# Changing a minibinder, variant by variant, against an HTH hxlR-type protein

The target is an HTH hxlR-type domain-containing protein.

Target sequence: MKIRTVCTCPLEIVHDIMRGKWKTIIVFQLRNGGMGLAELERGIEGITQKMLLQHLGELRAFGLIGKIEPDGYPLRVTYFLTERGEKLLRAVRIMQDIGVEYMLENGQAGILERKGIIPAAEGIPTKK

Starting minibinder: GERRLSDEQIAEYAERSAALPAEAQLRVADVLERAVPDPPPDVRETLRAVRRSVGGESAAGYIRIALQYIQANSPLFNEALRQIEALLRQ

Backbone model:
């Protein structure tokens, strides 16, 4: 990943950091205080573990996330948002809200219900 | 006596702690910080996040991470747990 050294505005720096389809989604998945690798992979449709690890490394290199291994054993790794990552999450939540508004206006409420982003309409269990 | 909690038990304490009033959650943050008196950078960031997240939806997650680390790495875990239990009884 490369961050430009010459730019016309600060937003270009964030654009370079957040390039790709999954970076905002990863940040959003960490909104509840942290997540292990397997849990993150399960929560992001279409991502491979290799791509997930690459993106996590890039996000960590820019100080957006941290990593905890409580007993030094790698199988128990948990990723979490740093203070900078939490600032970015606030922007990502607004992006999520805009996406939800668009999907509701375009007949996609069923997808939002299945993902548990909005309540199921009637008698249909939400996915957890 | 020494206690070893499962991951599920730690998560339960974290959820209960995150449901406390904000002032009590700040006291939980104090307890956790005292249990790791010279934390590595990622642990320090996690401890700061507990304090920053008081009253928010991420509070339980950060408390859980801190407790997991403290149980694995700090001789002060049982003392911290007893102090948290006292706060939960209020």

All structures and effects here come from computer predictions, and real binding may differ.

1. What does E45Q do to the starting design, our first template? Binder E45, in helix 3, rests against target F80 and T82 and hydrogen bonds to the backbone of target E83. Result: The change is expected to hurt, so E45 stays. Glutamine keeps the packing but loses the hydrogen bond, probably because a neutral amide is a weaker acceptor than a carboxylate.

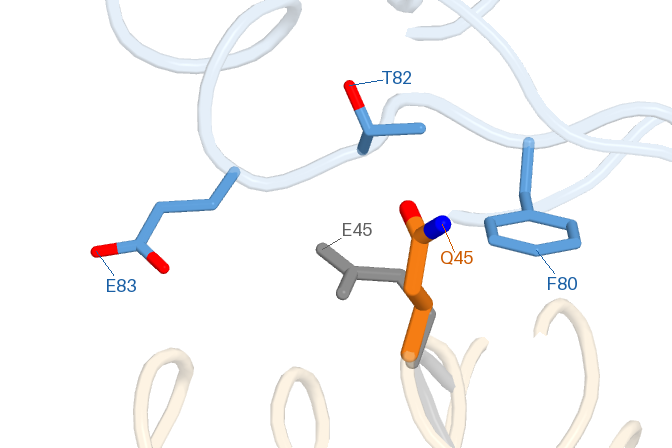
E45Q near target F80, T82 and E83, with the old side chain gray, the new one orange and target residues blue. Only one of the repeated predictions is pictured each time, with dashes for its possible hydrogen bonds; the text goes by what most predictions agree on, which may be fewer bonds.

2. How does D42E/E45R/R64Q fare? Besides E45, it replaces binder D42, which forms a salt bridge with target R60 and contacts K67 and F80, and binder R64, which hydrogen bonds to the backbone of target G34. Result: Computed binding goes down sharply, and the variant cannot be placed reliably on the target. Disturbing three polar anchors together may be too much, though no one change can be blamed.

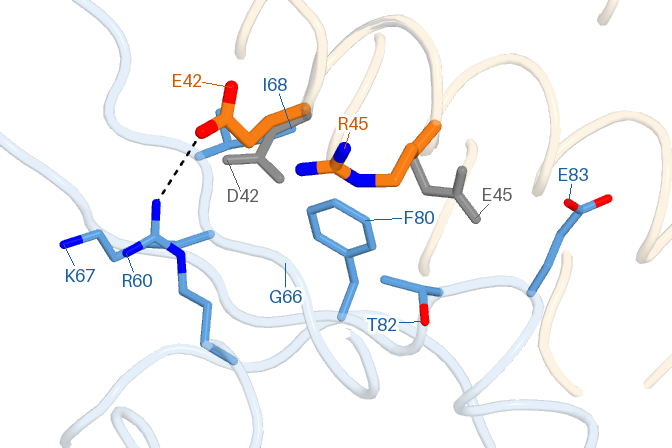
D42E and E45R with target R60, K67, F80 and E83.

3. What happens with S58A? Binder S58, early in helix 4, lies against target N32. Result: The variant is expected to be a stronger binder and becomes the template. Alanine touches the same residue, so the contacts do not explain the gain. Its preference for helices may steady this part of the binder.

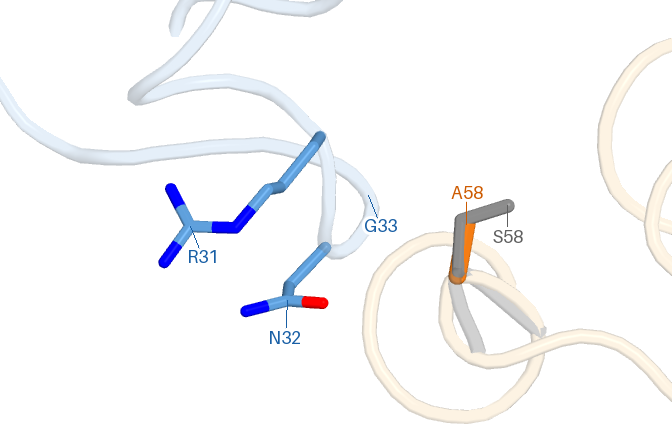
S58A beside target R31, N32 and G33.

4. What is the effect of Y62K? Binder Y62, in helix 4, sits against target G33 and F80 and hydrogen bonds to target E86 and the backbone of L81. Result: The calculation strongly disfavors it, and tyrosine stays. Lysine keeps the G33 and L81 contacts and forms a salt bridge with E86, but no longer touches F80. On this template, the charge pair apparently cannot make up for the lost packing.

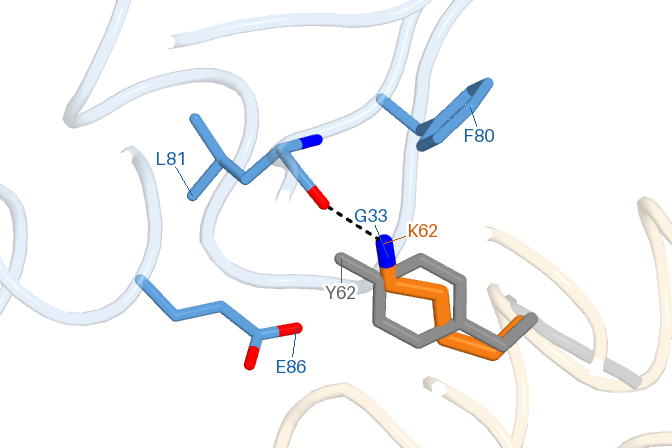
Y62K among target G33, F80, L81 and E86.

5. Does the shorter acid of E57D matter? Binder E57, in the loop before helix 4, forms a salt bridge with target R93. Result: Computed binding is about the same, and the template stands. Aspartate gives up the bridge and only grazes target N32, suggesting that the bridge contributes little.

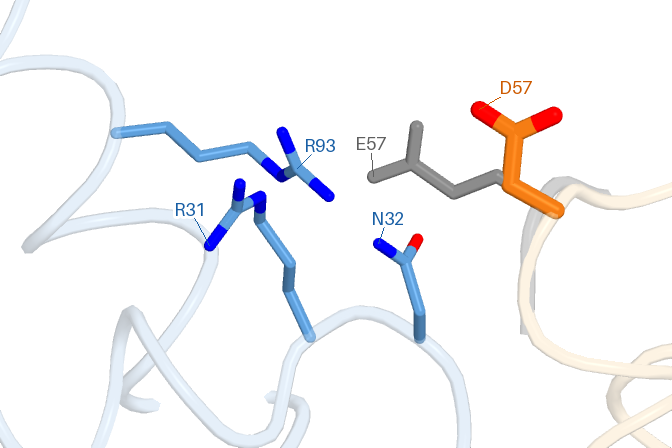
E57D with target R31, N32 and R93.

6. What about E57D/A58E/A72V? Along with that loop change, it enlarges two alanines in binder helix 4: A58, against target N32, and A72, against target P70. Result: The variant is expected to be a much weaker binder, with no dependable bound arrangement, and is dropped. E57D alone is neutral, so crowding at 58 or 72, or the added charge, seems a likelier cause.

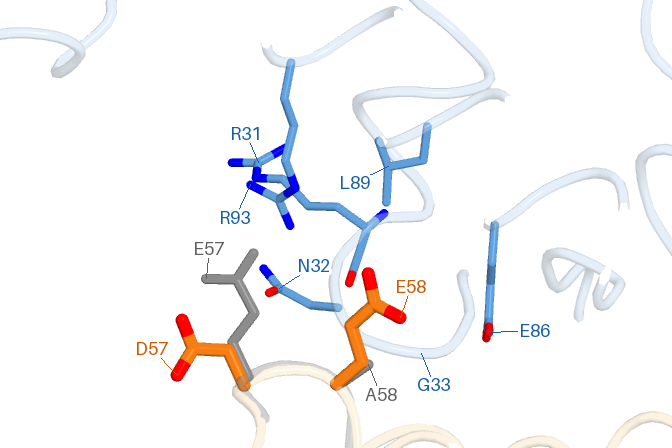
A58E and E57D, laid onto the template's pose, near target N32, E86 and R93.

7. How does E45Q behave with A58 in place? Binder E45 still contacts target F80 and T82 and bonds to the E83 backbone. Result: Computed binding goes down, and E45 is retained. Glutamine again packs without making the hydrogen bond, which strengthens the case that this bond matters.

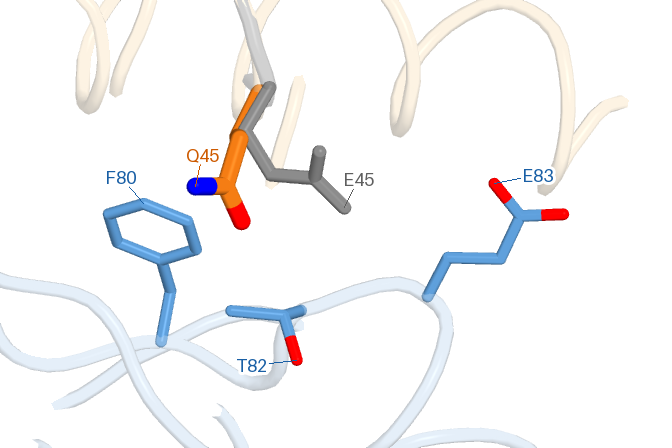
E45Q next to target F80, T82 and E83.

8. What comes of A49V/E57R/Y62F? Binder A49, in helix 3, only brushes target E86, while E57 pairs with target R93. Binder Y62 contacts target G33 and F80 and hydrogen bonds to L81 and E86. Result: The set is expected to hurt badly and is discarded. V49 reaches F80, but R57 loses the salt bridge, and F62, lacking a hydroxyl, keeps only its packing. Binder R64 also lets go of target G34. The missing hydrogen bonds are plausible culprits, though none of the changes is tested alone.

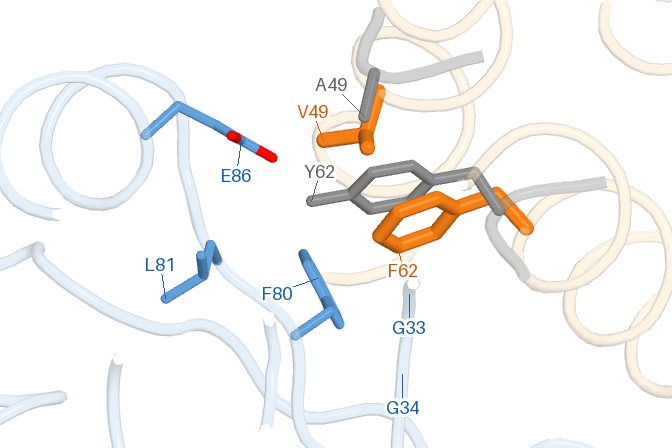
Y62F and A49V with target G33, F80, L81 and E86.

9. What does T46L do? Binder T46, in helix 3, makes only glancing contact with target I68 and F80. Result: The calculation favors leucine, and this variant is the new template. L46 settles against both strand residues, and binder I65 gains contact with target G34, while binder D42 leaves F80 and V43 leaves I68. A longer, nonpolar side chain probably covers this hydrophobic patch better than a small, polar one.

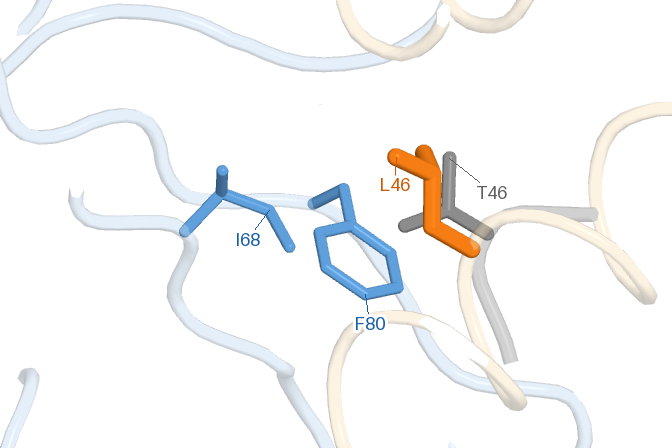
T46L facing target I68 and F80.

10. Does the charge reversal R89E register? Binder R89, in helix 5, has no lasting contact with the target. Result: Computed binding is essentially unchanged, and R89 stays. Glutamate makes no steady contact either, so this position is probably too remote to matter.

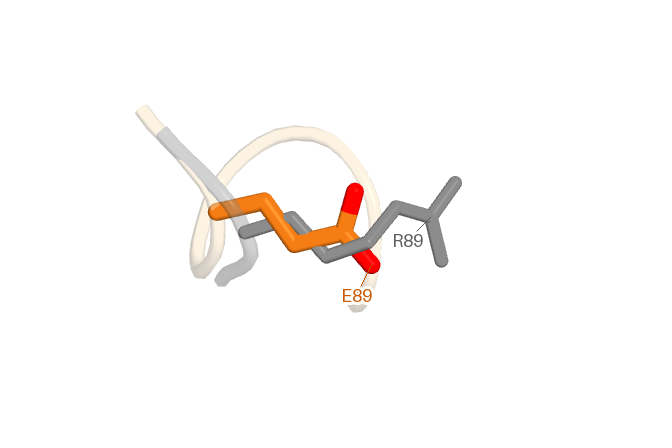
R89E, with no target residue close enough to draw.

11. How does D7E/R52N/A58S do? Binder D7, in helix 1, forms a salt bridge with target R76. Binder R52, in helix 3, leans on target E83 and pairs with E86, and A58 touches target N32. Result: The variant is expected to be a weaker binder and is set aside. E7 keeps its bridge and S58 hydrogen bonds to the backbone of target R31. But N52 loses the E86 bridge and hardly reaches E83, and binder E45 loses its backbone bond. Those losses may contribute, as may undoing S58A.

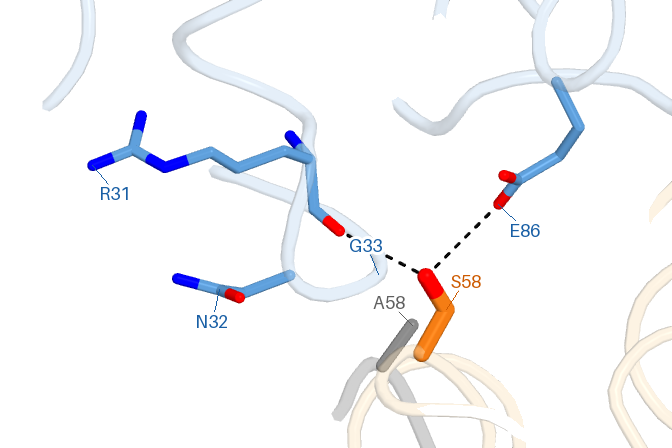
A58S near target R31, N32, G33 and E86.

12. What does an aromatic ring do in L46Y? Binder L46 lies across target I68 and F80. Result: The change is disfavored by the calculation, so leucine remains. Tyrosine touches both residues, and binder Y69 gains contact with target P70, but binder Y62 comes off F80 and I65 comes off I68. The larger ring seems to displace its neighbors from the patch they share.

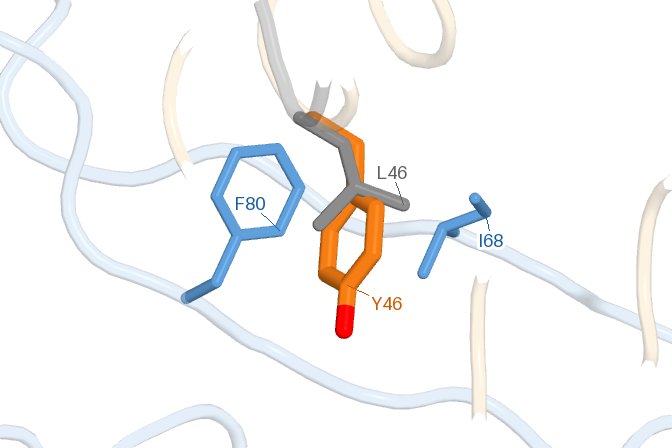
L46Y against target I68 and F80.

13. Does A86E make a difference? Binder A86, in helix 5, has no regular partner on the target. Result: Computed binding holds about level, and the change is not kept. The new glutamate finds no partner either, consistent with this helix lying outside the interface.

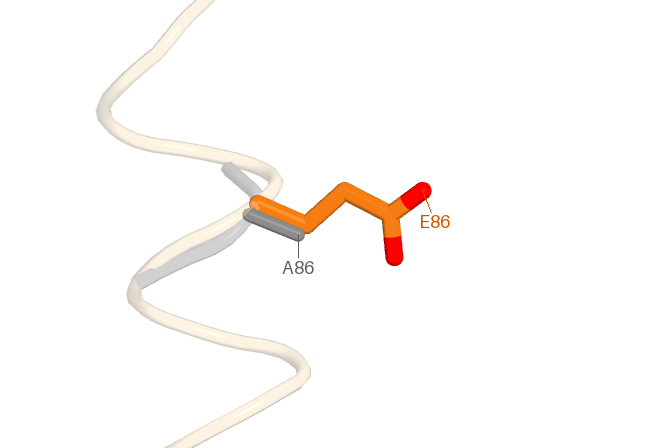
A86E, with no target residue within drawing range.

14. What follows from R4L/L46M/G61H? Binder R4, in the opening loop, makes no steady contact, and L46 covers target I68 and F80. Binder G61, in helix 4, skims target N32 and G33. Result: Computed binding goes down steeply, and the template is unchanged. L4 remains free and M46 keeps both contacts. H61 presses on target G33 and G34 and bonds to the G34 backbone, but binder Y62 and E45 lose their hydrogen bonds. Histidine may wedge the surfaces out of alignment, although its effect is not isolated.

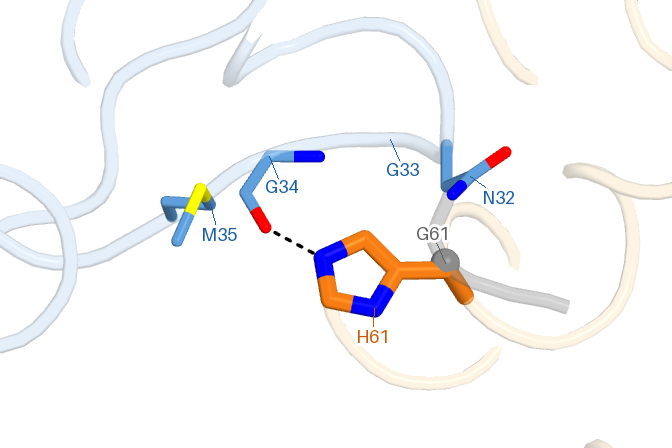
G61H beside target N32, G33, G34 and M35.

15. And R4K on its own? Binder R4 has no persistent contact with the target. Result: The calculation is indifferent, so arginine stays. Lysine preserves the charge and likewise makes no steady contact, which probably leaves little to change.

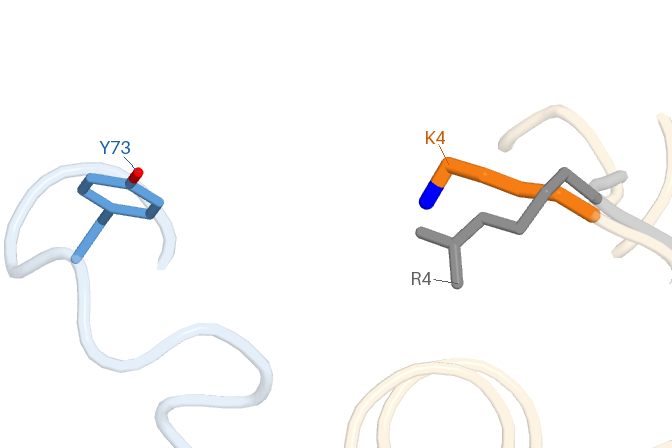
R4K with target Y73.

16. What does E57D do with L46 present? In this template, binder E57 only brushes target N32 and R93. Result: No real change in binding is expected, and E57 stays. Aspartate just grazes N32, again suggesting that the interface relies little on this loop residue.

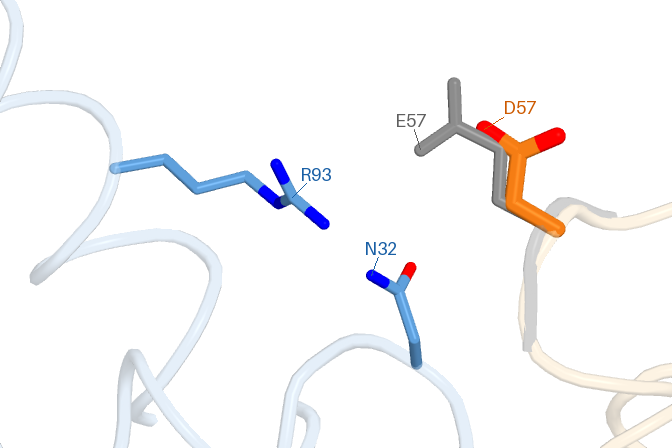
E57D near target N32 and R93.

17. How does L46F/A58E/Q68R turn out? Binder L46 contacts target I68 and F80, A58 meets target N32, and Q68, in helix 4, lightly touches target R76. Result: The combination is strongly disfavored by the calculation and is not adopted. F46 keeps both contacts and E58 adds one with target G33. R68 forms a salt bridge with target D71 but sits near the positive R76, and binder Y62 loses both hydrogen bonds. Added bulk and charge repulsion could each play a part.

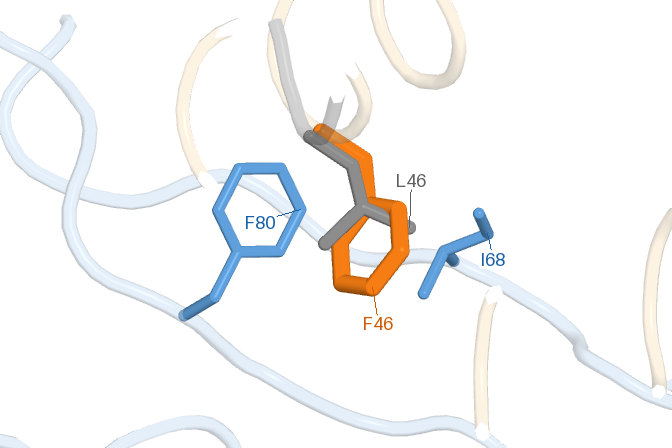
L46F alongside target I68 and F80.

18. What does a positive charge do in V54R? Binder V54, in the loop between helices 3 and 4, does not consistently touch the target. Result: Computed binding hardly moves, and valine is kept. Arginine also stays unpaired, presumably too far from the target's acidic residues.

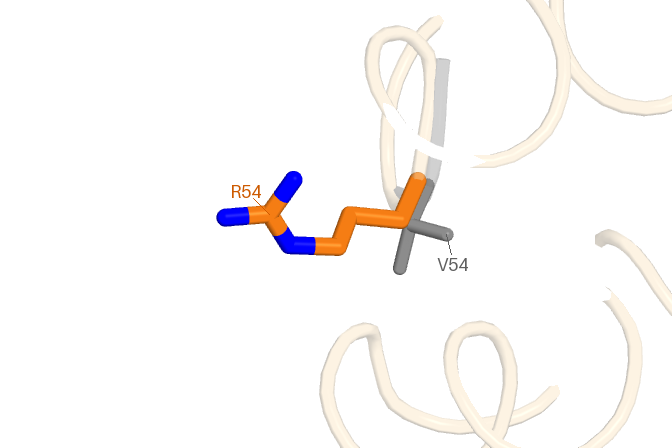
V54R, with no target residue near enough to show.

19. What is the effect of G56S/Y62K/N73D? Binder G56 is a loop residue without steady contacts. Binder Y62 lies against target G33 and F80 and bonds to L81 and E86, while N73, in helix 4, grazes target P70 and D71. Result: The set is expected to help and is carried forward. S56 stays free. K62 keeps the G33 and L81 contacts, forms a salt bridge with E86 and, unlike in variant 4, still reaches F80. D73 nestles against P70 and D71 and bonds to the D71 backbone despite the like charges. Binder D42 gains contact with target G66 and a bond to the K67 backbone, while A58 leaves N32. Lysine's fit may depend on L46 or the accompanying changes, so no single change earns the credit.

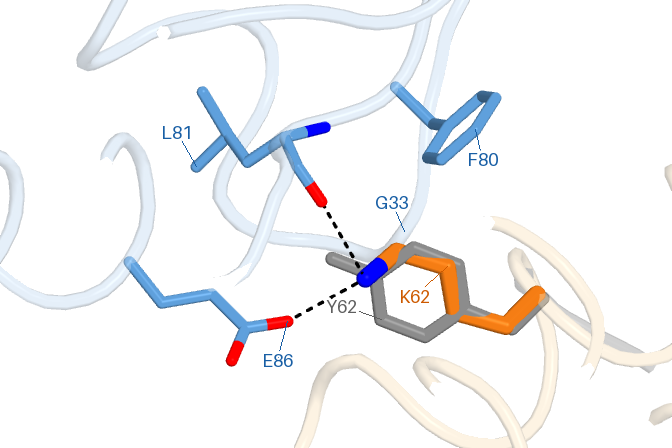
Y62K with target G33, F80, L81 and E86.

The best design overall is variant 19, carrying T46L/G56S/S58A/Y62K/N73D. It is expected to be a much stronger binder than the start, and its interface is predicted with confidence.

Final minibinder: GERRLSDEQIAEYAERSAALPAEAQLRVADVLERAVPDPPPDVRELLRAVRRSVGSEAAAGKIRIALQYIQADSPLFNEALRQIEALLRQ

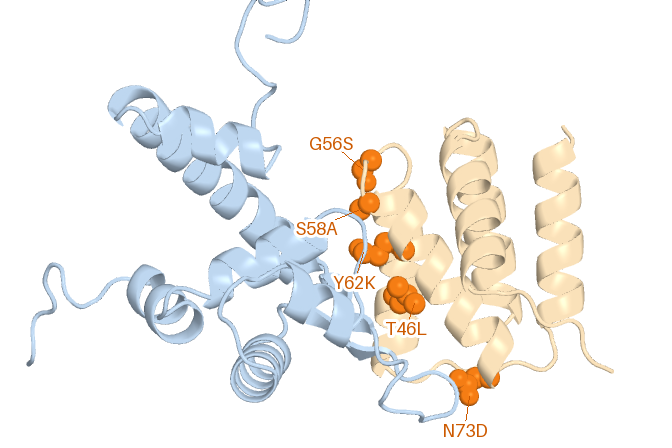
The final complex, with the target pale blue, the binder pale orange and side chains that differ from the start as orange spheres.

So what does this target want? The predictions favor nonpolar cover for target I68 and F80, with leucine at binder 46 rather than threonine or tyrosine, supported by binder I65 and Y69. At binder 62, they favor a side chain that touches target F80 while bonding to L81 and E86. Tyrosine does this, and lysine does so only in the final setting.

Around that patch, they favor glutamate at binder 45 for the target E83 backbone, and alanine over serine at binder 58. The best design also keeps binder D7, D42 and R52 paired with target R76, R60 and E86, binder R64 on the target G34 backbone, and binder A72 and D73 against target P70, though none of these is tested singly.

Changes at binder 4, 54, 86 and 89, and shortening the acid at 57, make little computed difference. The predictions argue against aromatic bulk at binder 46 and, less certainly, against large residues at 58 or 61. Above all, they disfavor adding contacts at the expense of the hydrogen bonds from binder 45 and 62.